# A minibinder against a Leptospira dehydratase

The target was 4a-hydroxytetrahydrobiopterin dehydratase from Leptospira. Its site combined a largely hydrophobic helix face, flanked by charged residues, with the exposed edge of a β-strand. All structures and binding outcomes described here were computed rather than measured.

Target sequence: MRELPKNLNDSEIQDILQSYKDWKFETKDGISFFIFIREFKNFKEAFGFLTKLALVSEKLDHHAEIWNEYNKVRLKLFTHETNSITTRDKDFITKLMDNQNRFRSVSIKKAGVGNQLRLFDFSVKN

Starting 64-residue minibinder: SEVEEILQSIADAIEDPDSTAEEIVEKLVEASEEVEDDDEALKELHKLLKRALKKDGTKVHMKL

Structure prediction before any mutation:
């Protein structure tokens, strides 16, 4: 049985770009794709991101092309089977970016303020 | 040393045909937390991560 993911429309693409500012949309040689670019605070932060990226890729069986030099990361993401951006790319971005926020909130111990659920640092760094 | 044992364990898992990419990456995550501020160990983990990603079929361009 074959499952082809649905192409994203313009509104869905704009929603992703609005929600995740590190992601950009590009078209080259007739193929559209998402590009992620981030310079992390240090090598350790970039490494942590790359390991989470690897886990997301394995769980979704969907892979971005990865460029990394020390603390700099660039990703290129689209669905090769359709030569387009699809719901698989949306799911990938959502899981990659939301996991990072979720782990951060769980591992923080209190720093003297109480009792509010703390989403102290939703991303690597503001 | 313990760091070398951790690194060797991950290298062995990469070469083990019974190990999954998910298991290997989980070992890498755990190791990165344990080696903390040891820059040389982190560089070795980075090389292991690149090997694991290539084995998984990912197009990877990683350098230190």
């Amino acid at each position: 049985m074959r499952e082809l993911p649905k192409n994203l429309n313009d509104s869905e693409i704009q929603d992703i770009l609005q929600s995740y500012k590190d992601w950009k949309f590009e078209t080259k040689d007739g193929i559209s794709f998402f590009i992620f670019i981030r310079e992390f605070k240090n090598f350790k932060e970039a490494f942590g991101f790359l390991t989470k990226l690897a886990l997301v890729s394995e769980k979704l069986d969907h892979h971005a092309e990865i460029w990394n030099e020390y603390n700099k990361v660039r990703l290129k993401l689209f669905t090769h089977e359709t030569n387009s951006i699809t719901t698989r790319d949306k799911d990938f971005i959502t899981k990659l970016m939301d996991n990072q926020n979720r782990f951060r909130s769980v591992s923080i111990k209190k720093a003297g303020v109480g009792n509010q659920l703390r989403l102290f640092d939703f991303s690597v760094k503001n | 040393s313990e760091v070398e044992e951790i690194l060797q364990s991950i290298a062995d898992a990469i070469e083990d045909p019974d190990s999954t990419a998910e298991e290997i990456v989980e070992k890498l995550v755990e190791a990165s937390e344990e080696v903390e501020d040891d820059d040389e160990a982190l560089k070795e983990l980075h090389k292991l991560l690149k090997r694991a990603l290539k084995k998984d079929g990912t197009k990877v361009h990683m350098k230190l």

The binder's second and third helices lay against the target helix, around target F43, F47 and T51, while its C-terminal segment paired through the backbone with target I66, N68 and Y70. Each mutation was made on the best design so far. Residues belong to the binder unless marked as the target's.

## The helical face and its acidic rim

D56->N, in the third helix, presumably made the binder superior to the starting design. The aspartate had sat close to target E58, whereas asparagine hydrogen-bonded to it, so relief of charge repulsion was the likely cause, although contacts also changed elsewhere. N56 was carried forward.

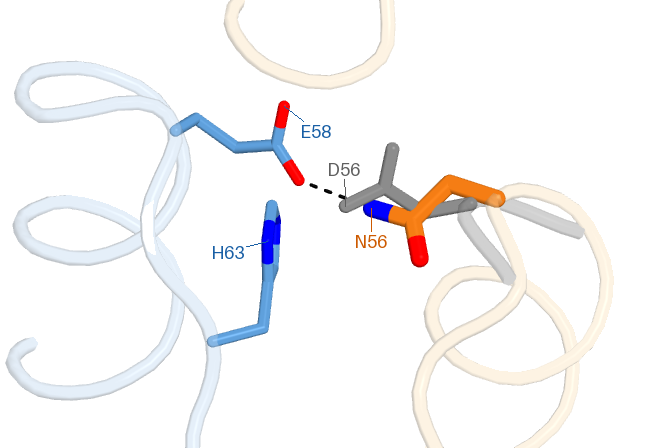
D56->N beside target E58 and H63, with the old binder overlaid on the new pose, the old side chain gray, the new one orange and target residues blue. In every panel, a dashed line is a polar contact in that particular model; some don't hold up in repeat predictions, and the text doesn't count them.

V29->E, in the second helix, was predicted to weaken binding. Both side chains rested against target T51, but glutamate probably paid a price for bringing a charge into a partly buried spot.

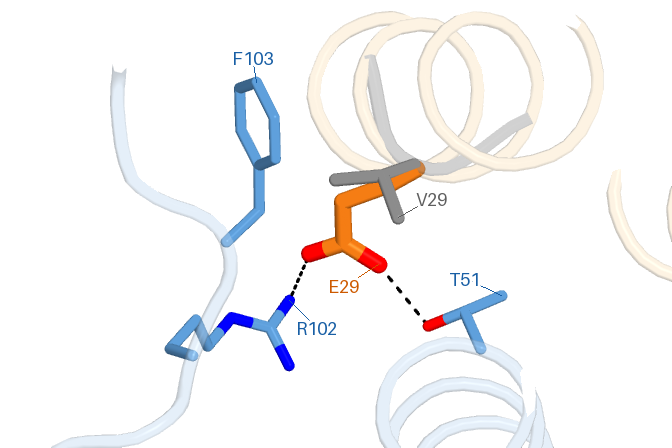
V29->E with target T51, R102 and F103, the old binder overlaid on the new pose.

The modelled affinity conferred by L49->F trailed that of the best design so far. This third-helix leucine lay against target F47 and L50. Phenylalanine also reached target T51 and A54, but T58 lost its contact with target I66, suggesting that the ring crowded an already filled space.

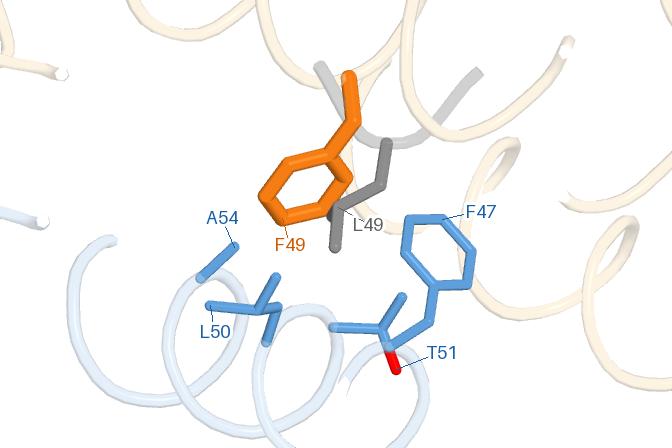
L49->F among target F47, L50, T51 and A54.

Computationally, the mutant carrying V29->L bound less well than the best design so far. Where valine had sat firmly on target T51, leucine only grazed target G48 and T51, and the pose shifted. Since glutamate had also fared worse, the position seemed to prefer a short, β-branched side chain.

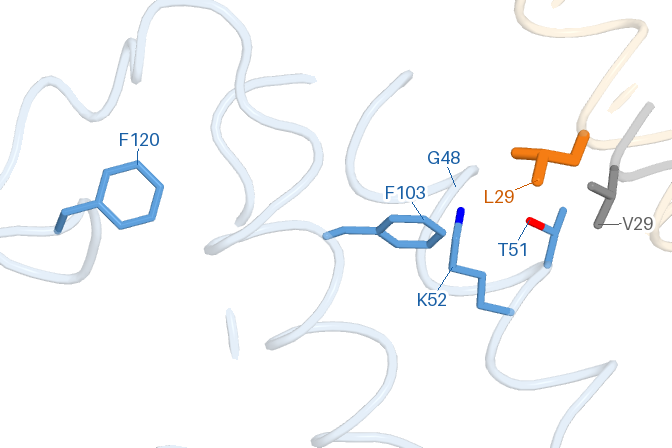
V29->L with target G48, T51, K52, F103 and F120.

E22->V presumably left binding on par with the best design so far. This second-helix position kept its contact with target E58 but lost a salt bridge to target K59. Exposed ion pairs compete with water, which may explain why this one was dispensable. The mutation was not kept.

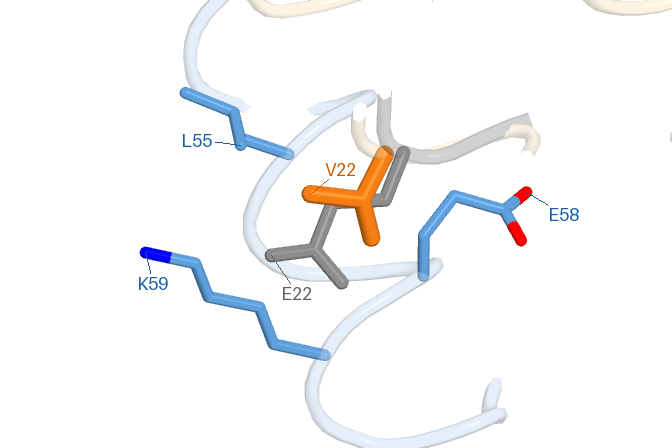
E22->V near target L55, E58 and K59.

## Around the target's aromatic residues

L64->F, at the C-terminus, was predicted to strengthen binding. Both residues touched target F43 and Y70, but a broad, flat ring plausibly fitted those aromatic neighbors better. The helices also resettled: L28 met target F47, and V25 and L49 met target T51, while V25 left target A54 and H46 left target F47. F64 was carried forward alongside N56.

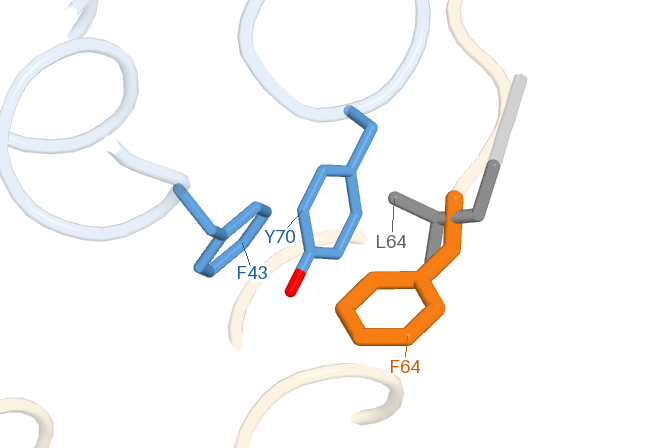
L64->F beside target F43 and Y70.

The computed affinity with S32->I roughly equalled that of the best design so far. From the second helix, serine contacted target F47, and isoleucine reached target F43 as well. The added hydrophobic contact brought no evident benefit, and serine stayed.

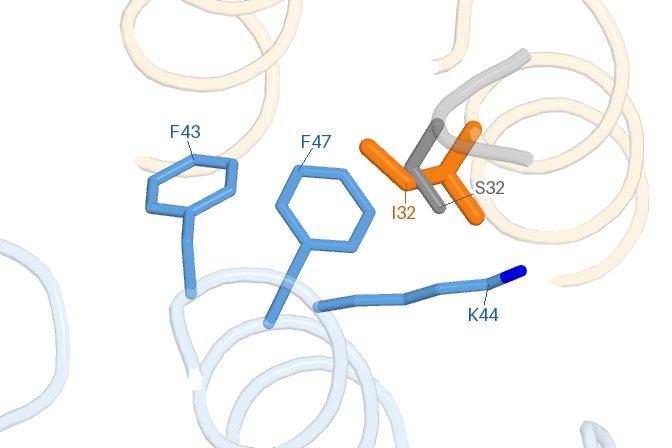
S32->I with target F43, K44 and F47.

In the calculations, the L28->A mutant compared very unfavorably with the best design so far. Alanine still touched target F47, as leucine had, so the contacts alone did not explain so large a loss. The shorter side chain may have left a cavity between the second helix, the binder's core and that ring.

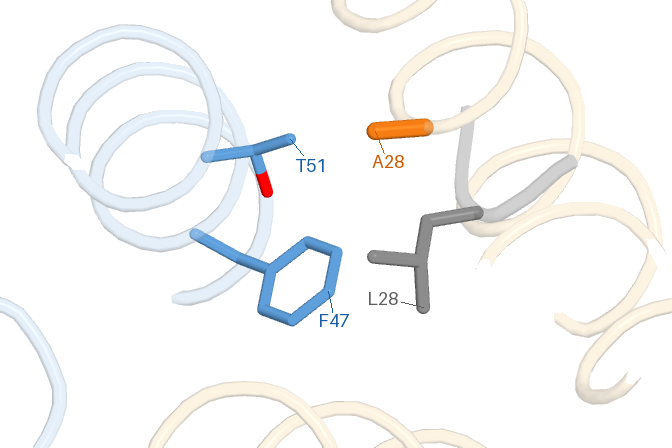
L28->A near target F47 and T51.

L53->P presumably made the binder far inferior to the best design so far. Leucine had bridged target A54 on the helix and target I66 on the strand; the mutant could not be placed reliably on the target. Proline lacks a backbone amide hydrogen and probably disrupted the third helix.

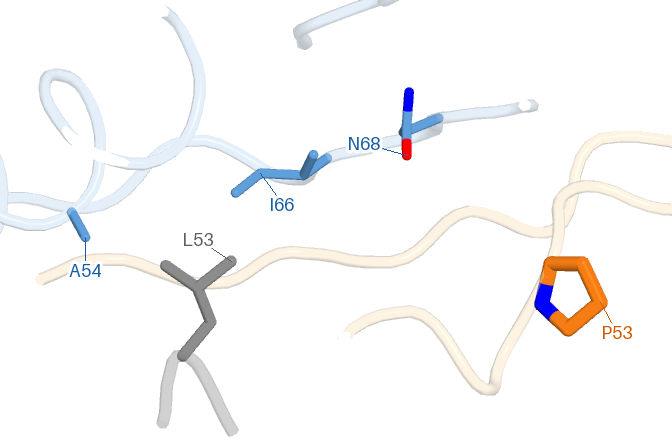
L53->P overlaid on the earlier design's pose, with target A54, I66 and N68.

F64->V was predicted to weaken binding. Valine kept the contact with target F43 but no longer reached target Y70, and much of the helical resettling seen with phenylalanine was reversed. Taken with the leucine result, this suggested that the terminus benefited from a side chain large enough to cover both rings well.

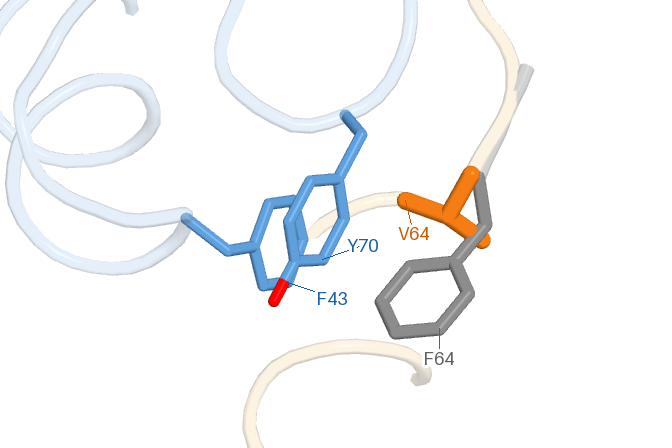
F64->V beside target F43 and Y70.

The expected affinity with H46->G fell far behind that of the best design so far. Histidine had leaned on target F43 and hydrogen-bonded to target N68. Glycine merely brushed target F43 and F47, and F64 lost touch with target Y70. Besides removing a link between the target's helix and strand, glycine may have loosened the binder's third helix.

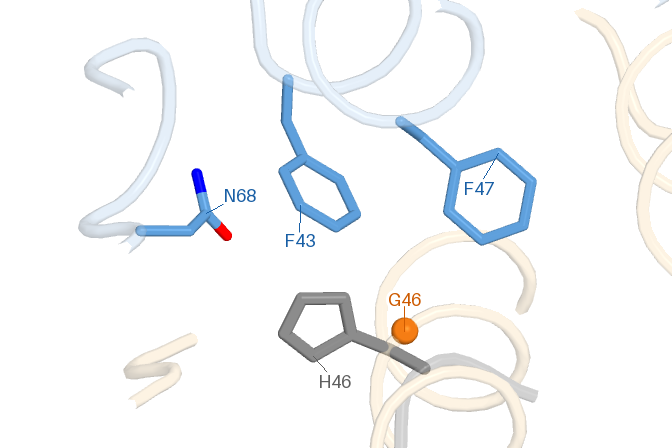
H46->G with target F43, F47 and N68.

## The loops, the paired strand and their neighbors

Computationally, the mutant carrying D37->H bound comparably to the best design so far. Neither residue made a lasting contact with the target from this loop, which probably explained the indifference. Aspartate was retained.

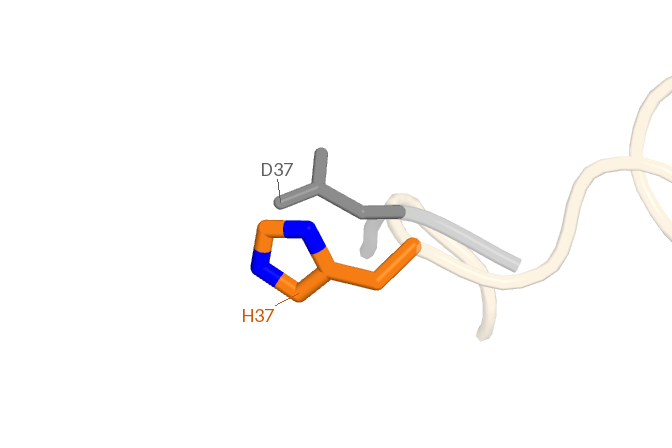
D37->H, with no target residue close enough to be drawn.

For binding, K59->R was presumably on par with the best design so far. Arginine preserved lysine's contact with target E65 and its backbone hydrogen bond to target I66. It added a salt bridge to target E65, and E30 formed one with target R118, but these gave no apparent net gain, so lysine stayed.

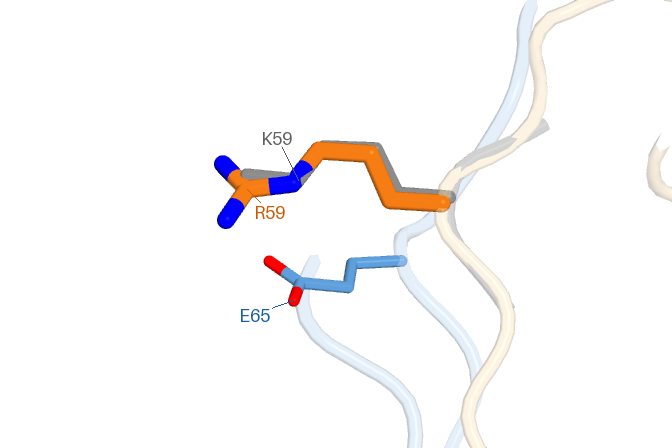
K59->R beside target E65.

K59->V was predicted to leave binding essentially unchanged, and was not adopted. Valine likewise touched target E65 and held the backbone bond to target I66. With lysine, arginine and valine performing alike, the position seemed to contribute mainly through its backbone.

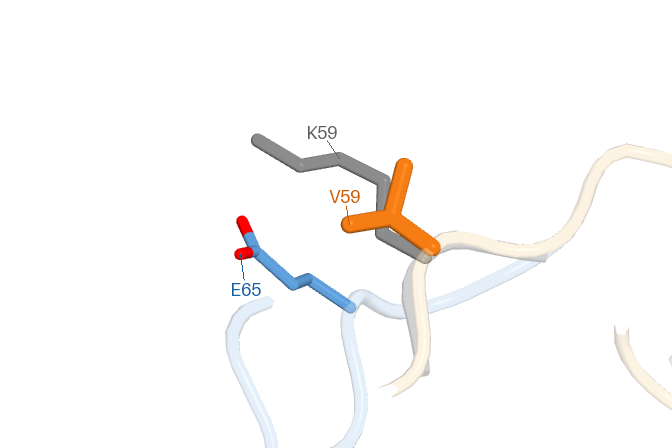
K59->V beside target E65.

The modelled affinity conferred by M62->S trailed that of the best design so far by a wide margin. Both residues contacted target N68 from the binder's strand, so the contacts offered no explanation. Methionine's long, nonpolar side chain may have filled space behind the paired strands that a small, polar serine could not.

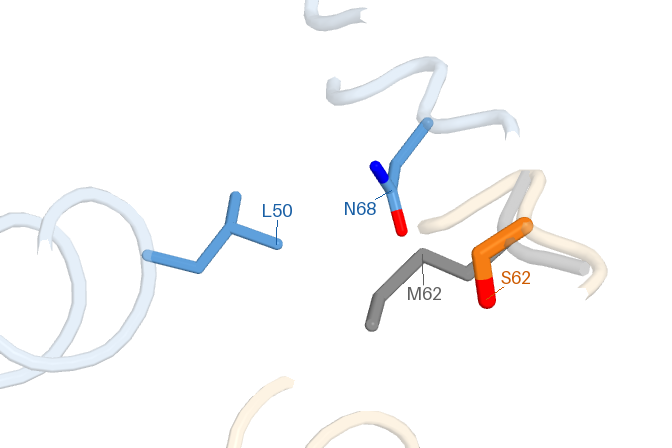
M62->S with target L50 and N68.

In the calculations, the H46->N mutant bound less well than the best design so far. Asparagine stayed against target F43 but lost histidine's hydrogen bond to target N68. The penalty was milder than with glycine, consistent with both the packing and the hydrogen bond contributing.

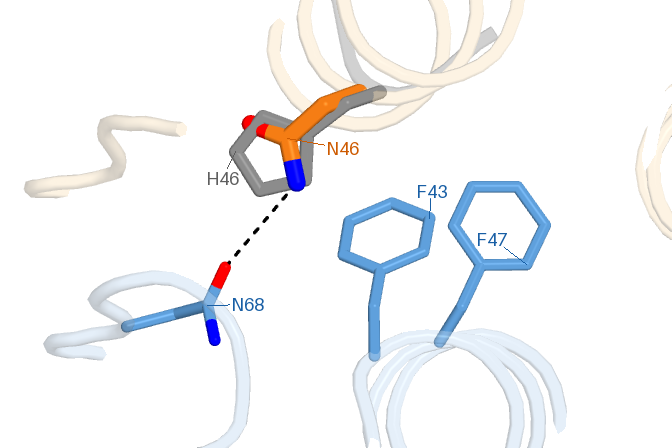
H46->N with target F43, F47 and N68.

K63->E presumably left binding level with the best design so far, and lysine was kept. The contact with target E69 disappeared, but the backbone hydrogen bonds to target N68 and Y70 survived. Tolerance of a charge reversal again pointed to the main chain as the important part.

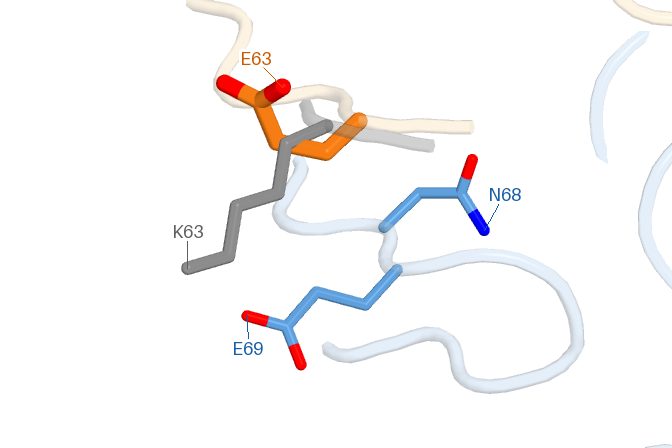
K63->E near target N68 and E69.

E36->D was predicted to make little difference to binding. Glutamate had only skimmed target K44, whereas aspartate formed a salt bridge with it. On a peripheral loop, the cost of shedding water probably offset the attraction. The mutation was not carried forward.

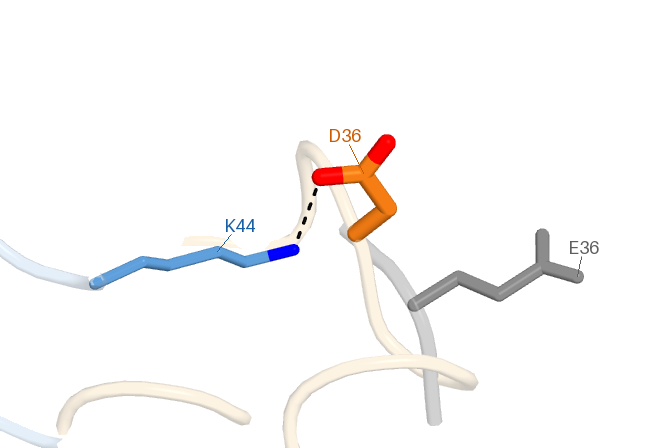
E36->D beside target K44.

## The interface as a whole

The best design overall carried D56->N and L64->F. It was predicted to bind far better than the starting design, with a confidently modelled interface.

Final sequence: SEVEEILQSIADAIEDPDSTAEEIVEKLVEASEEVEDDDEALKELHKLLKRALKKNGTKVHMKF

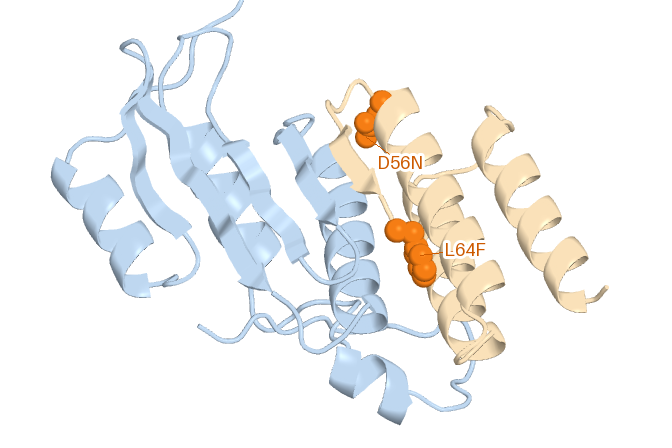
The final complex, with the target pale blue, the binder pale orange and the side chains that differ from the start as orange spheres.

The predictions favored closely fitted hydrophobic side chains against the target helix: compact V29 on target T51, and leucines at 28 and 49 around target F47. Toward the target strand, they favored histidine at 46 linking target F43 and N68, methionine over serine at 62, and an aromatic ring at 64 against target F43 and Y70. Beside target E58, a neutral amide at 56 was preferred to an acid.

Along the strand edge, positions 59 and 63 tolerated different side chains with their backbone pairing intact, and peripheral salt bridges made little predicted difference. The changes to avoid were added length or charge at 29, extra bulk at 49, smaller side chains at 28, 46, 62 or 64, and proline in place of the helical L53.